The starting design is a nanobody that sits with CDR2 and CDR3 against a bacterial Bro-N domain-containing protein.

Target sequence: MSNDIKLFEGNQIRSSWDNEKEEWYFSIVDIIGVLTDSKDSGAYWRKLKQRLKEEGSEVVTFCHVLKLKSPKDGKMYKTDVAS

Starting nanobody: QVQLVESGGGLVQAGGSLRLSCAASGRTLNNFLVGWFRQAPGKEREIVGAIIYLLAITYYADSVRGRVTISRDYAQNTVYLQMNSLKPEDTAVYYCAAQRLVGGYISLGESSYSYWGQGTQVTVSS

Numbering runs sequentially along each chain, not by an antibody scheme. Structures and outcomes are computed rather than measured, with each edit's effect inferred from how a structure predictor scores the interface.

In CDR2, Ile52, Leu55 and Ile57 cover a hydrophobic surface that includes target Ile28, Ile31, Ile32, Leu35, Trp45 and Leu48. In CDR3, Gly104, Ile106 and Leu108 form backbone hydrogen bonds with target Ile13, Asn11 and Leu7, respectively. From the framework, Ile47 touches target Phe8 and Arg65 forms a salt bridge with target Asp37.

Each round edits the baseline, the best design so far, and its edits carry forward only if the result ranks better.

## Round 1

With L54S in CDR2 and G103P in CDR3, predicted affinity falls. Pro103 rests on target Trp24 and Phe26, which glycine only grazes. However, the small, polar Ser54 gives up leucine's contacts with target Val59 and Phe62, and binder Tyr59 loses its hydrogen bond to target Asp4. These losses may outweigh the gain.

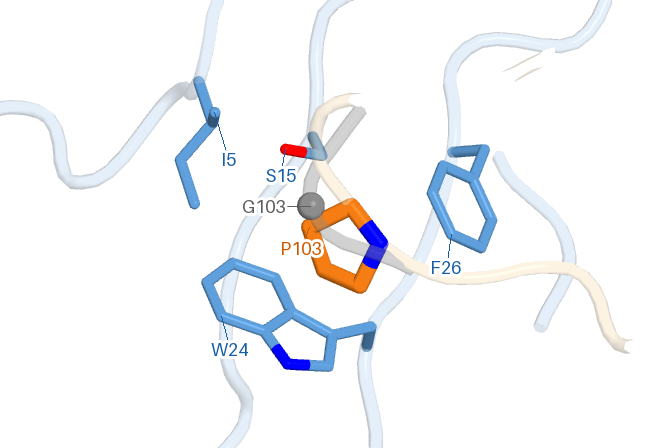
G103P near target Ser15, Trp24 and Phe26, with the old side chain gray, the new one orange and target residues blue. These views use one predicted model apiece and draw its polar contacts as dashes; some don't hold up in repeat predictions, and the text doesn't count them.

## Round 2

Pairing G103P with I106L, both in CDR3, ranks worse. Proline again meets the two target aromatics. Leu106 trades target Ile31 for Val34 and Leu35 but lacks the backbone bond to target Asn11, a plausible cost. Binder Asp62 also approaches the like-charged target Asp37.

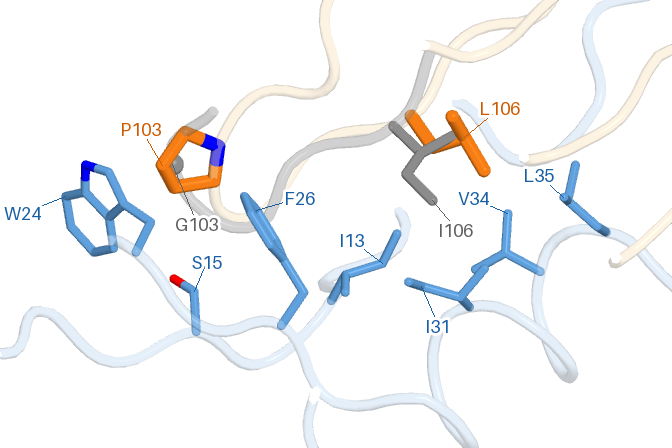
I106L and G103P among target Ile13, Trp24, Phe26, Val34 and Leu35.

## Round 3

L54S and T58P in CDR2, with V102S and Y113F in CDR3, are inferior by the score. Ser54 retains target Val59 but not Phe62, and the other three positions make little contact before or after. The pose shifts, separating binder Ile52 from target Ile31, with no single edit clearly responsible.

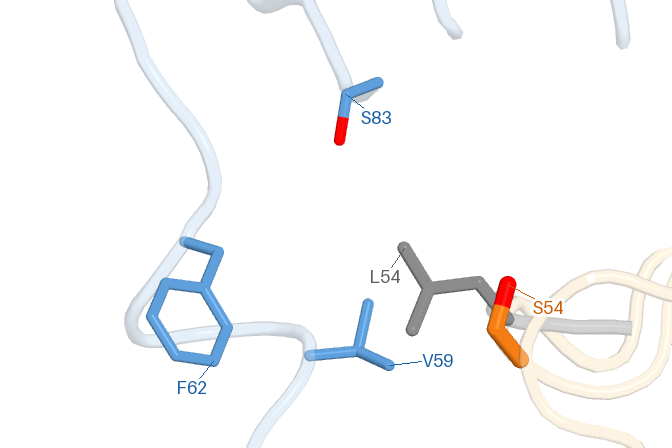
L54S beside target Val59, Phe62 and Ser83.

## Round 4

Under L54V, G103Y, L108V and G109N, predicted affinity falls sharply. No reliable pose emerges, so the new contacts are unknown. Valine is shorter than the Leu108 that lies against target Leu7 and Phe8, and replacing two glycines may also restrict how CDR3 bends.

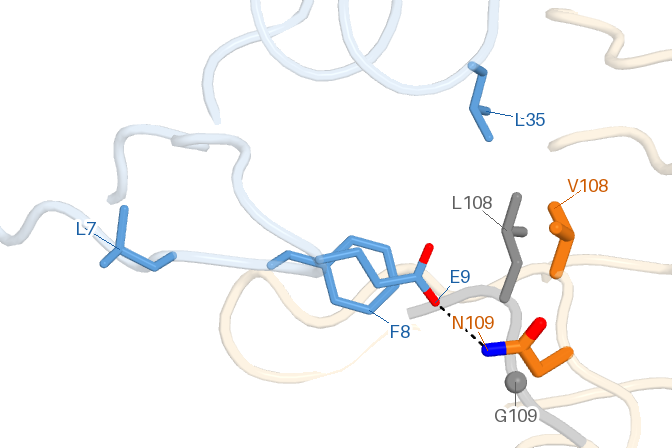
L108V and G109N near target Leu7, Phe8 and Leu35.

## Round 5

The design with Y59L in CDR2 and I106V in CDR3 ranks far worse. Its placement is uncertain. Leucine cannot supply tyrosine's hydrogen bond to target Asp4, and valine offers less surface to target Ile13 and Ile31. Either could matter.

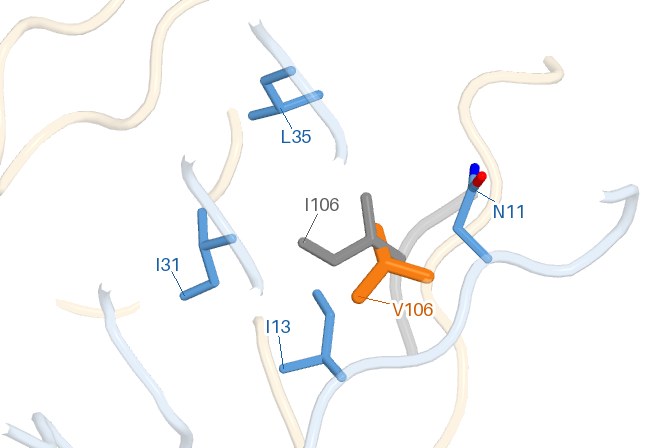
I106V near target Asn11, Ile13 and Ile31.

## Round 6

G104M and I106M put two methionines in CDR3, and predicted affinity falls. Met104 finds target Phe26 and Met106 finds target Leu7, but the pose moves and the backbone bonds to target Ile13 and Asn11 disappear. New hydrophobic contacts seem a poor exchange for that pairing.

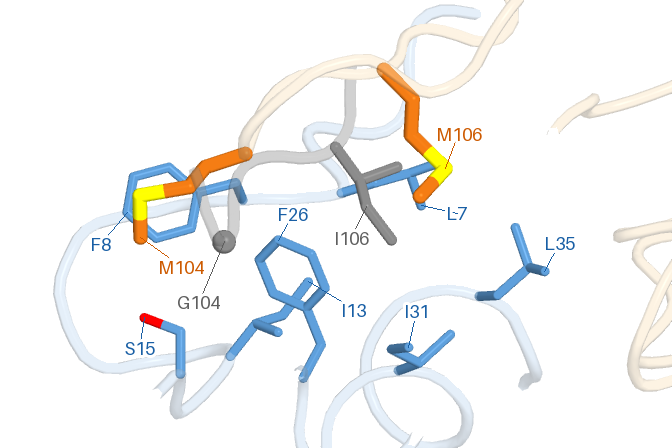
I106M and G104M near target Leu7, Ile13 and Phe26.

## Round 7

Combining G104N and L108W is far inferior by the score. Both positions make backbone bonds in the baseline, and the variant has no dependable pose. Tryptophan may be too bulky beside target Leu7 and Phe8, though the polar asparagine could share the blame.

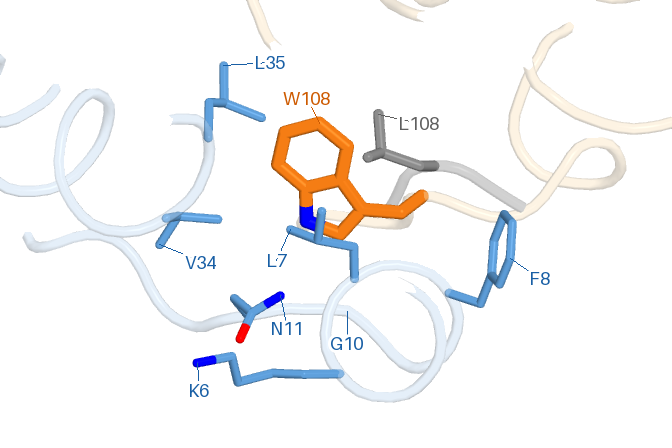
L108W near target Leu7 and Phe8, with the variant laid onto the earlier design's pose.

## Round 8

I57V, T58Y, G103P and Y105L together rank far worse. The prediction settles on no clear arrangement. Valine shortens a CDR2 side chain nestled among target Ile31, Ile32, Leu35 and Leu48, while leucine removes the CDR3 hydroxyl available to the backbone of target Glu9.

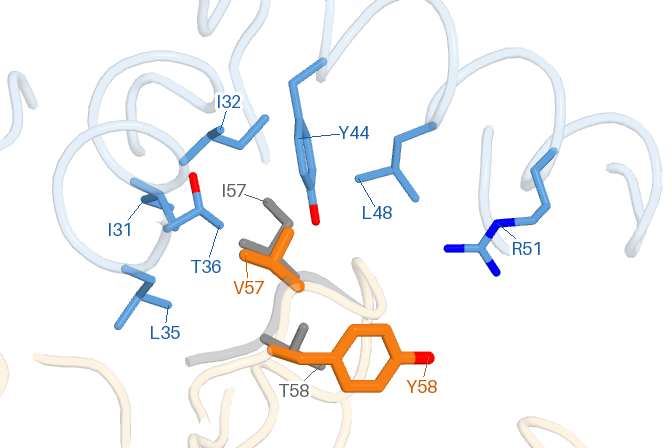
I57V and T58Y near target Ile32, Leu35, Tyr44 and Leu48.

## Round 9

Predicted affinity drops steeply with four CDR3 edits, L101M, G103P, L108Y and G109A. In the baseline, Leu101 meets target Phe26 and Leu108 meets target Leu7 and Phe8. A large ring may fit poorly at 108, but without a trustworthy pose that remains a guess.

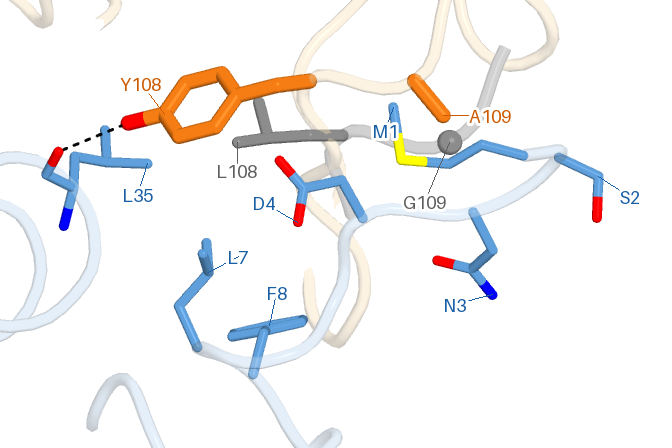
L108Y and G109A near target Asp4, Leu7 and Phe8.

## Round 10

Y59D and Y105K replace two tyrosines with charged residues, and the design ranks far worse. No convincing complex forms. Aspartate would put negative charge near target Asp4, and lysine lacks the flat ring that lies on target Gly10.

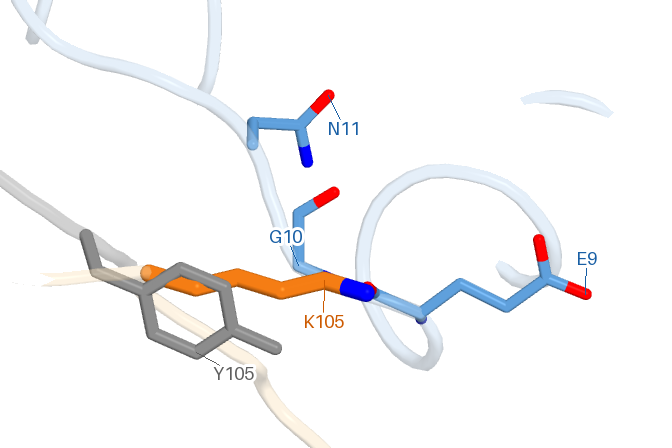
Y105K near target Glu9, Gly10 and Asn11, with the variant laid onto the earlier design's pose.

## Round 11

With I52L, L54S, G103P and I106L, predicted affinity rises, and all four enter the baseline. Leu52 holds target Ile31 but releases Leu35, Ser54 makes only glancing contact, and Pro103 rests on target Trp24. Leu106 reaches target Ile13, Val34 and Leu35 while keeping the backbone bond to Asn11. Binder Ser107 adds a hydrogen bond to the backbone of target Leu7.

Three of these edits appear in rounds 1 and 2, which rank worse. I52L is new, but it is never tested alone, so the credit goes to the combination.

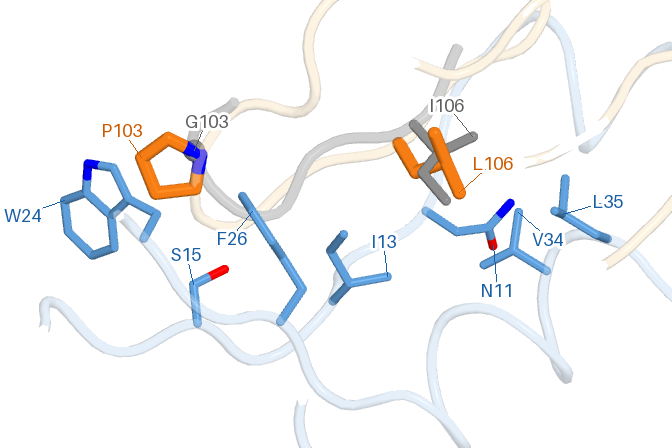
I106L and G103P near target Asn11, Ile13, Trp24, Val34 and Leu35.

## Round 12

Y59P in CDR2 and L101S in CDR3 are much inferior by the score. Pro59 touches target Leu35 and Thr36 but loses Asp4 and Leu7, while Ser101 lets go of target Phe26. The nanobody shifts, and its Leu55 leaves target Trp45. Shrinking both side chains probably removes support for the pose.

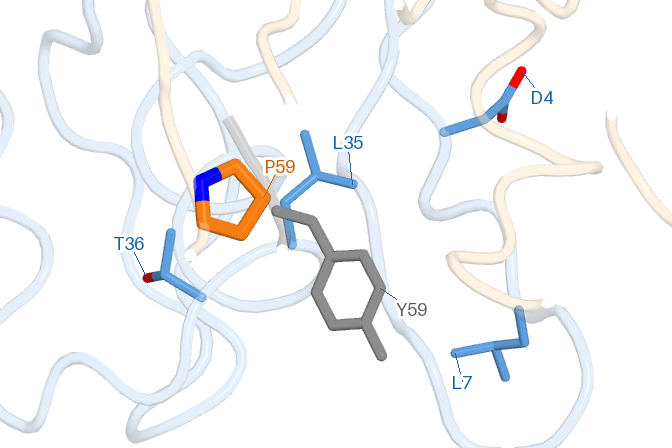
Y59P near target Asp4, Leu7, Leu35 and Thr36.

## Round 13

The set S54R, L55V, I57Q and L108I ranks far worse. Its pose is unresolved. Glutamine would bring a polar amide among target Ile32, Leu35 and Leu48, and valine may fall short of target Ile28 and Trp45.

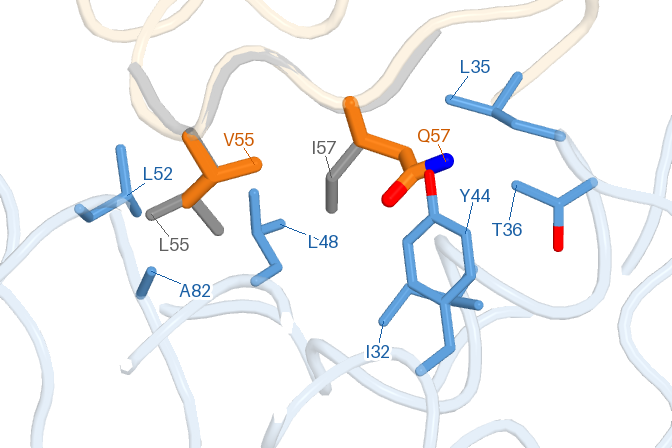
I57Q and L55V near target Ile32, Leu35 and Leu48, with the variant laid onto the earlier design's pose.

## Round 14

After L101F, L106V, S107D and L108G in CDR3, predicted affinity falls. The pose changes, with Phe101 meeting target Ile31 and Leu35 instead of Phe26. Positions 106 to 108 lose their hydrogen bonds to the backbone of target Leu7, Phe8 and Asn11, suggesting that the trimmed loop no longer seats there.

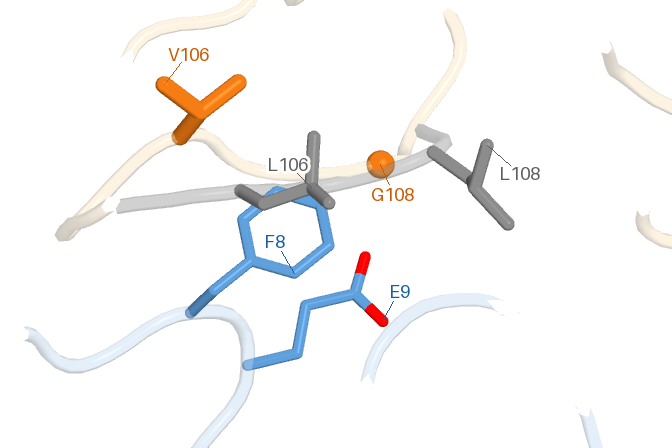
L106V and L108G near target Phe8 and Glu9, with the old binder laid onto the new pose.

## Round 15

L106Y with S107A ranks worse. Tyr106 keeps target Ile13 and bonds to the backbone of Gly10, but abandons Asn11, Val34 and Leu35. Ala107 has no hydroxyl, and the bonds to target Leu7 and Phe8 vanish. One new bond apparently cannot repay these losses.

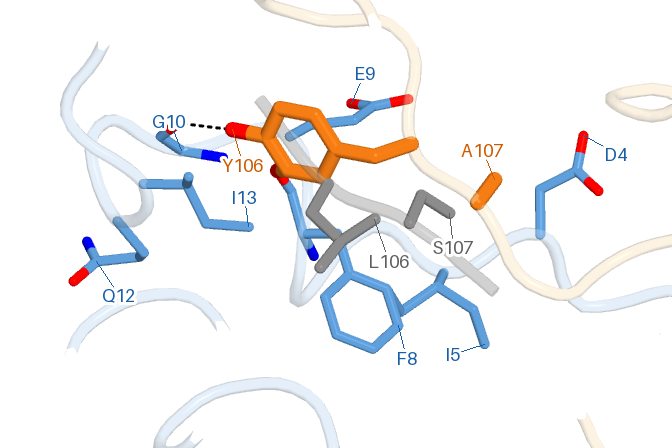
L106Y and S107A near target Phe8, Gly10 and Ile13.

## Round 16

S54L, L101I, P103R and G109A prove inferior by the score. Leu54 regains target Val59 and Phe62, and Arg103 still touches target Trp24. But Ile101 misses target Phe26, and the unedited binder Ser107 loses both hydrogen bonds. Restoring the CDR2 contacts seems insufficient when CDR3 loosens.

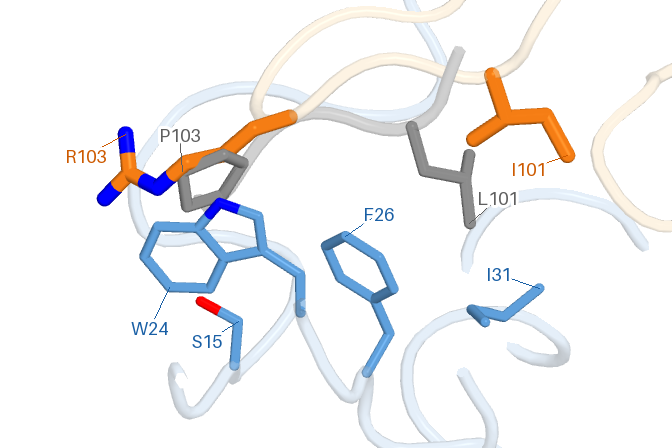
P103R and L101I near target Trp24, Phe26 and Ile31.

## Round 17

N30G in CDR1 and G104F in CDR3 make predicted affinity rise, and both carry forward. Position 30 contributes little contact in either form. Phe104 keeps the backbone bond to target Ile13, adds a backbone hydrogen bond to target Ser15, and lies against Ser15 and Trp24. Unlike Met104 in round 6, it adds surface with the pairing intact, making it the likelier contributor.

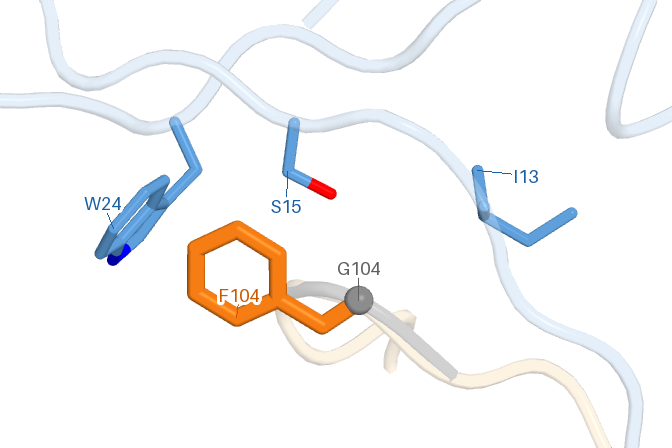
G104F against target Ile13, Ser15 and Trp24.

## Round 18

G30N and T58P rank better and join the baseline. Restoring Asn30 adds no lasting contact, and Pro58, like threonine, only brushes target Leu35, Thr36 and Tyr44. The contacts do not explain the gain. Proline might stiffen CDR2, although it also appears in round 3, which ranks worse.

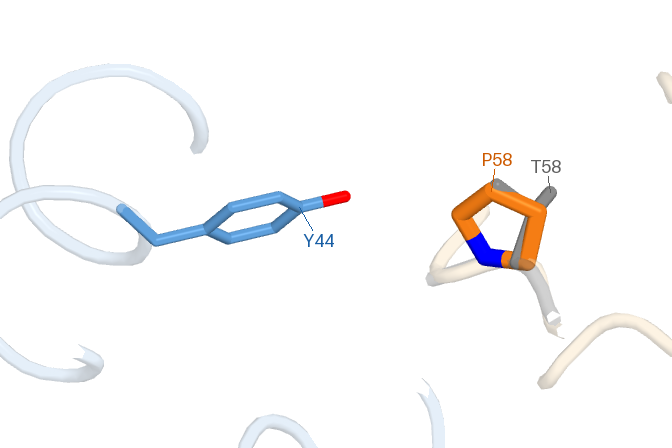
T58P beside target Tyr44.

## The resulting design

The best design carries I52L, L54S, T58P, G103P, G104F and I106L. It ranks far better than the start, and its interface is predicted with confidence.

Final sequence: QVQLVESGGGLVQAGGSLRLSCAASGRTLNNFLVGWFRQAPGKEREIVGAILYSLAIPYYADSVRGRVTISRDYAQNTVYLQMNSLKPEDTAVYYCAAQRLVPFYLSLGESSYSYWGQGTQVTVSS

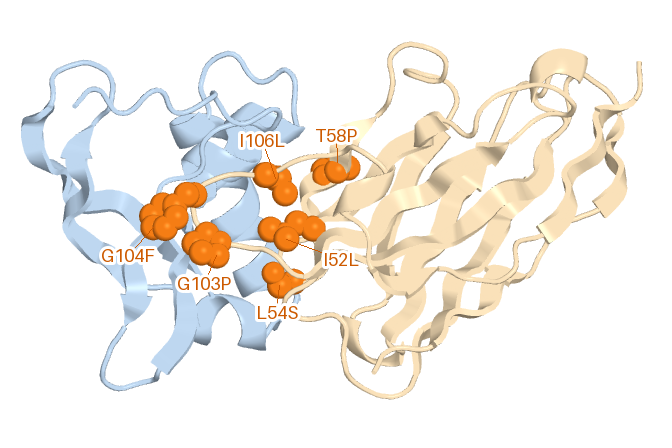
The whole final complex, with the target pale blue, the binder pale orange and side chains that differ from the start as orange spheres.

The predictions favor a binder that combines hydrophobic cover with backbone pairing. In CDR2, they favor aliphatic side chains: Leu52 on target Ile31, Leu55 on target Ile28 and Trp45, and Ile57 on target Ile32, Leu35 and Leu48. Binder Tyr59 adds a ring against target Leu35, and Arg65 supplies positive charge for target Asp37.

In CDR3, they favor Leu101 on target Phe26, compact Pro103 and aromatic Phe104 on target Trp24, Tyr105 near target Phe8, and Leu106 among target Ile13, Val34 and Leu35. Positions 104 and 106 should keep their backbone bonds to target Ile13 and Asn11.

The predictions discourage shortening the aliphatic contacts at 55 and 57, putting polar groups into the hydrophobic patch, or trading backbone pairing for side-chain contact. Every variant replacing binder Tyr59, Leu101, Tyr105, Ser107 or Leu108 ranks worse, although each also carries other edits, so those residues are best kept as a precaution.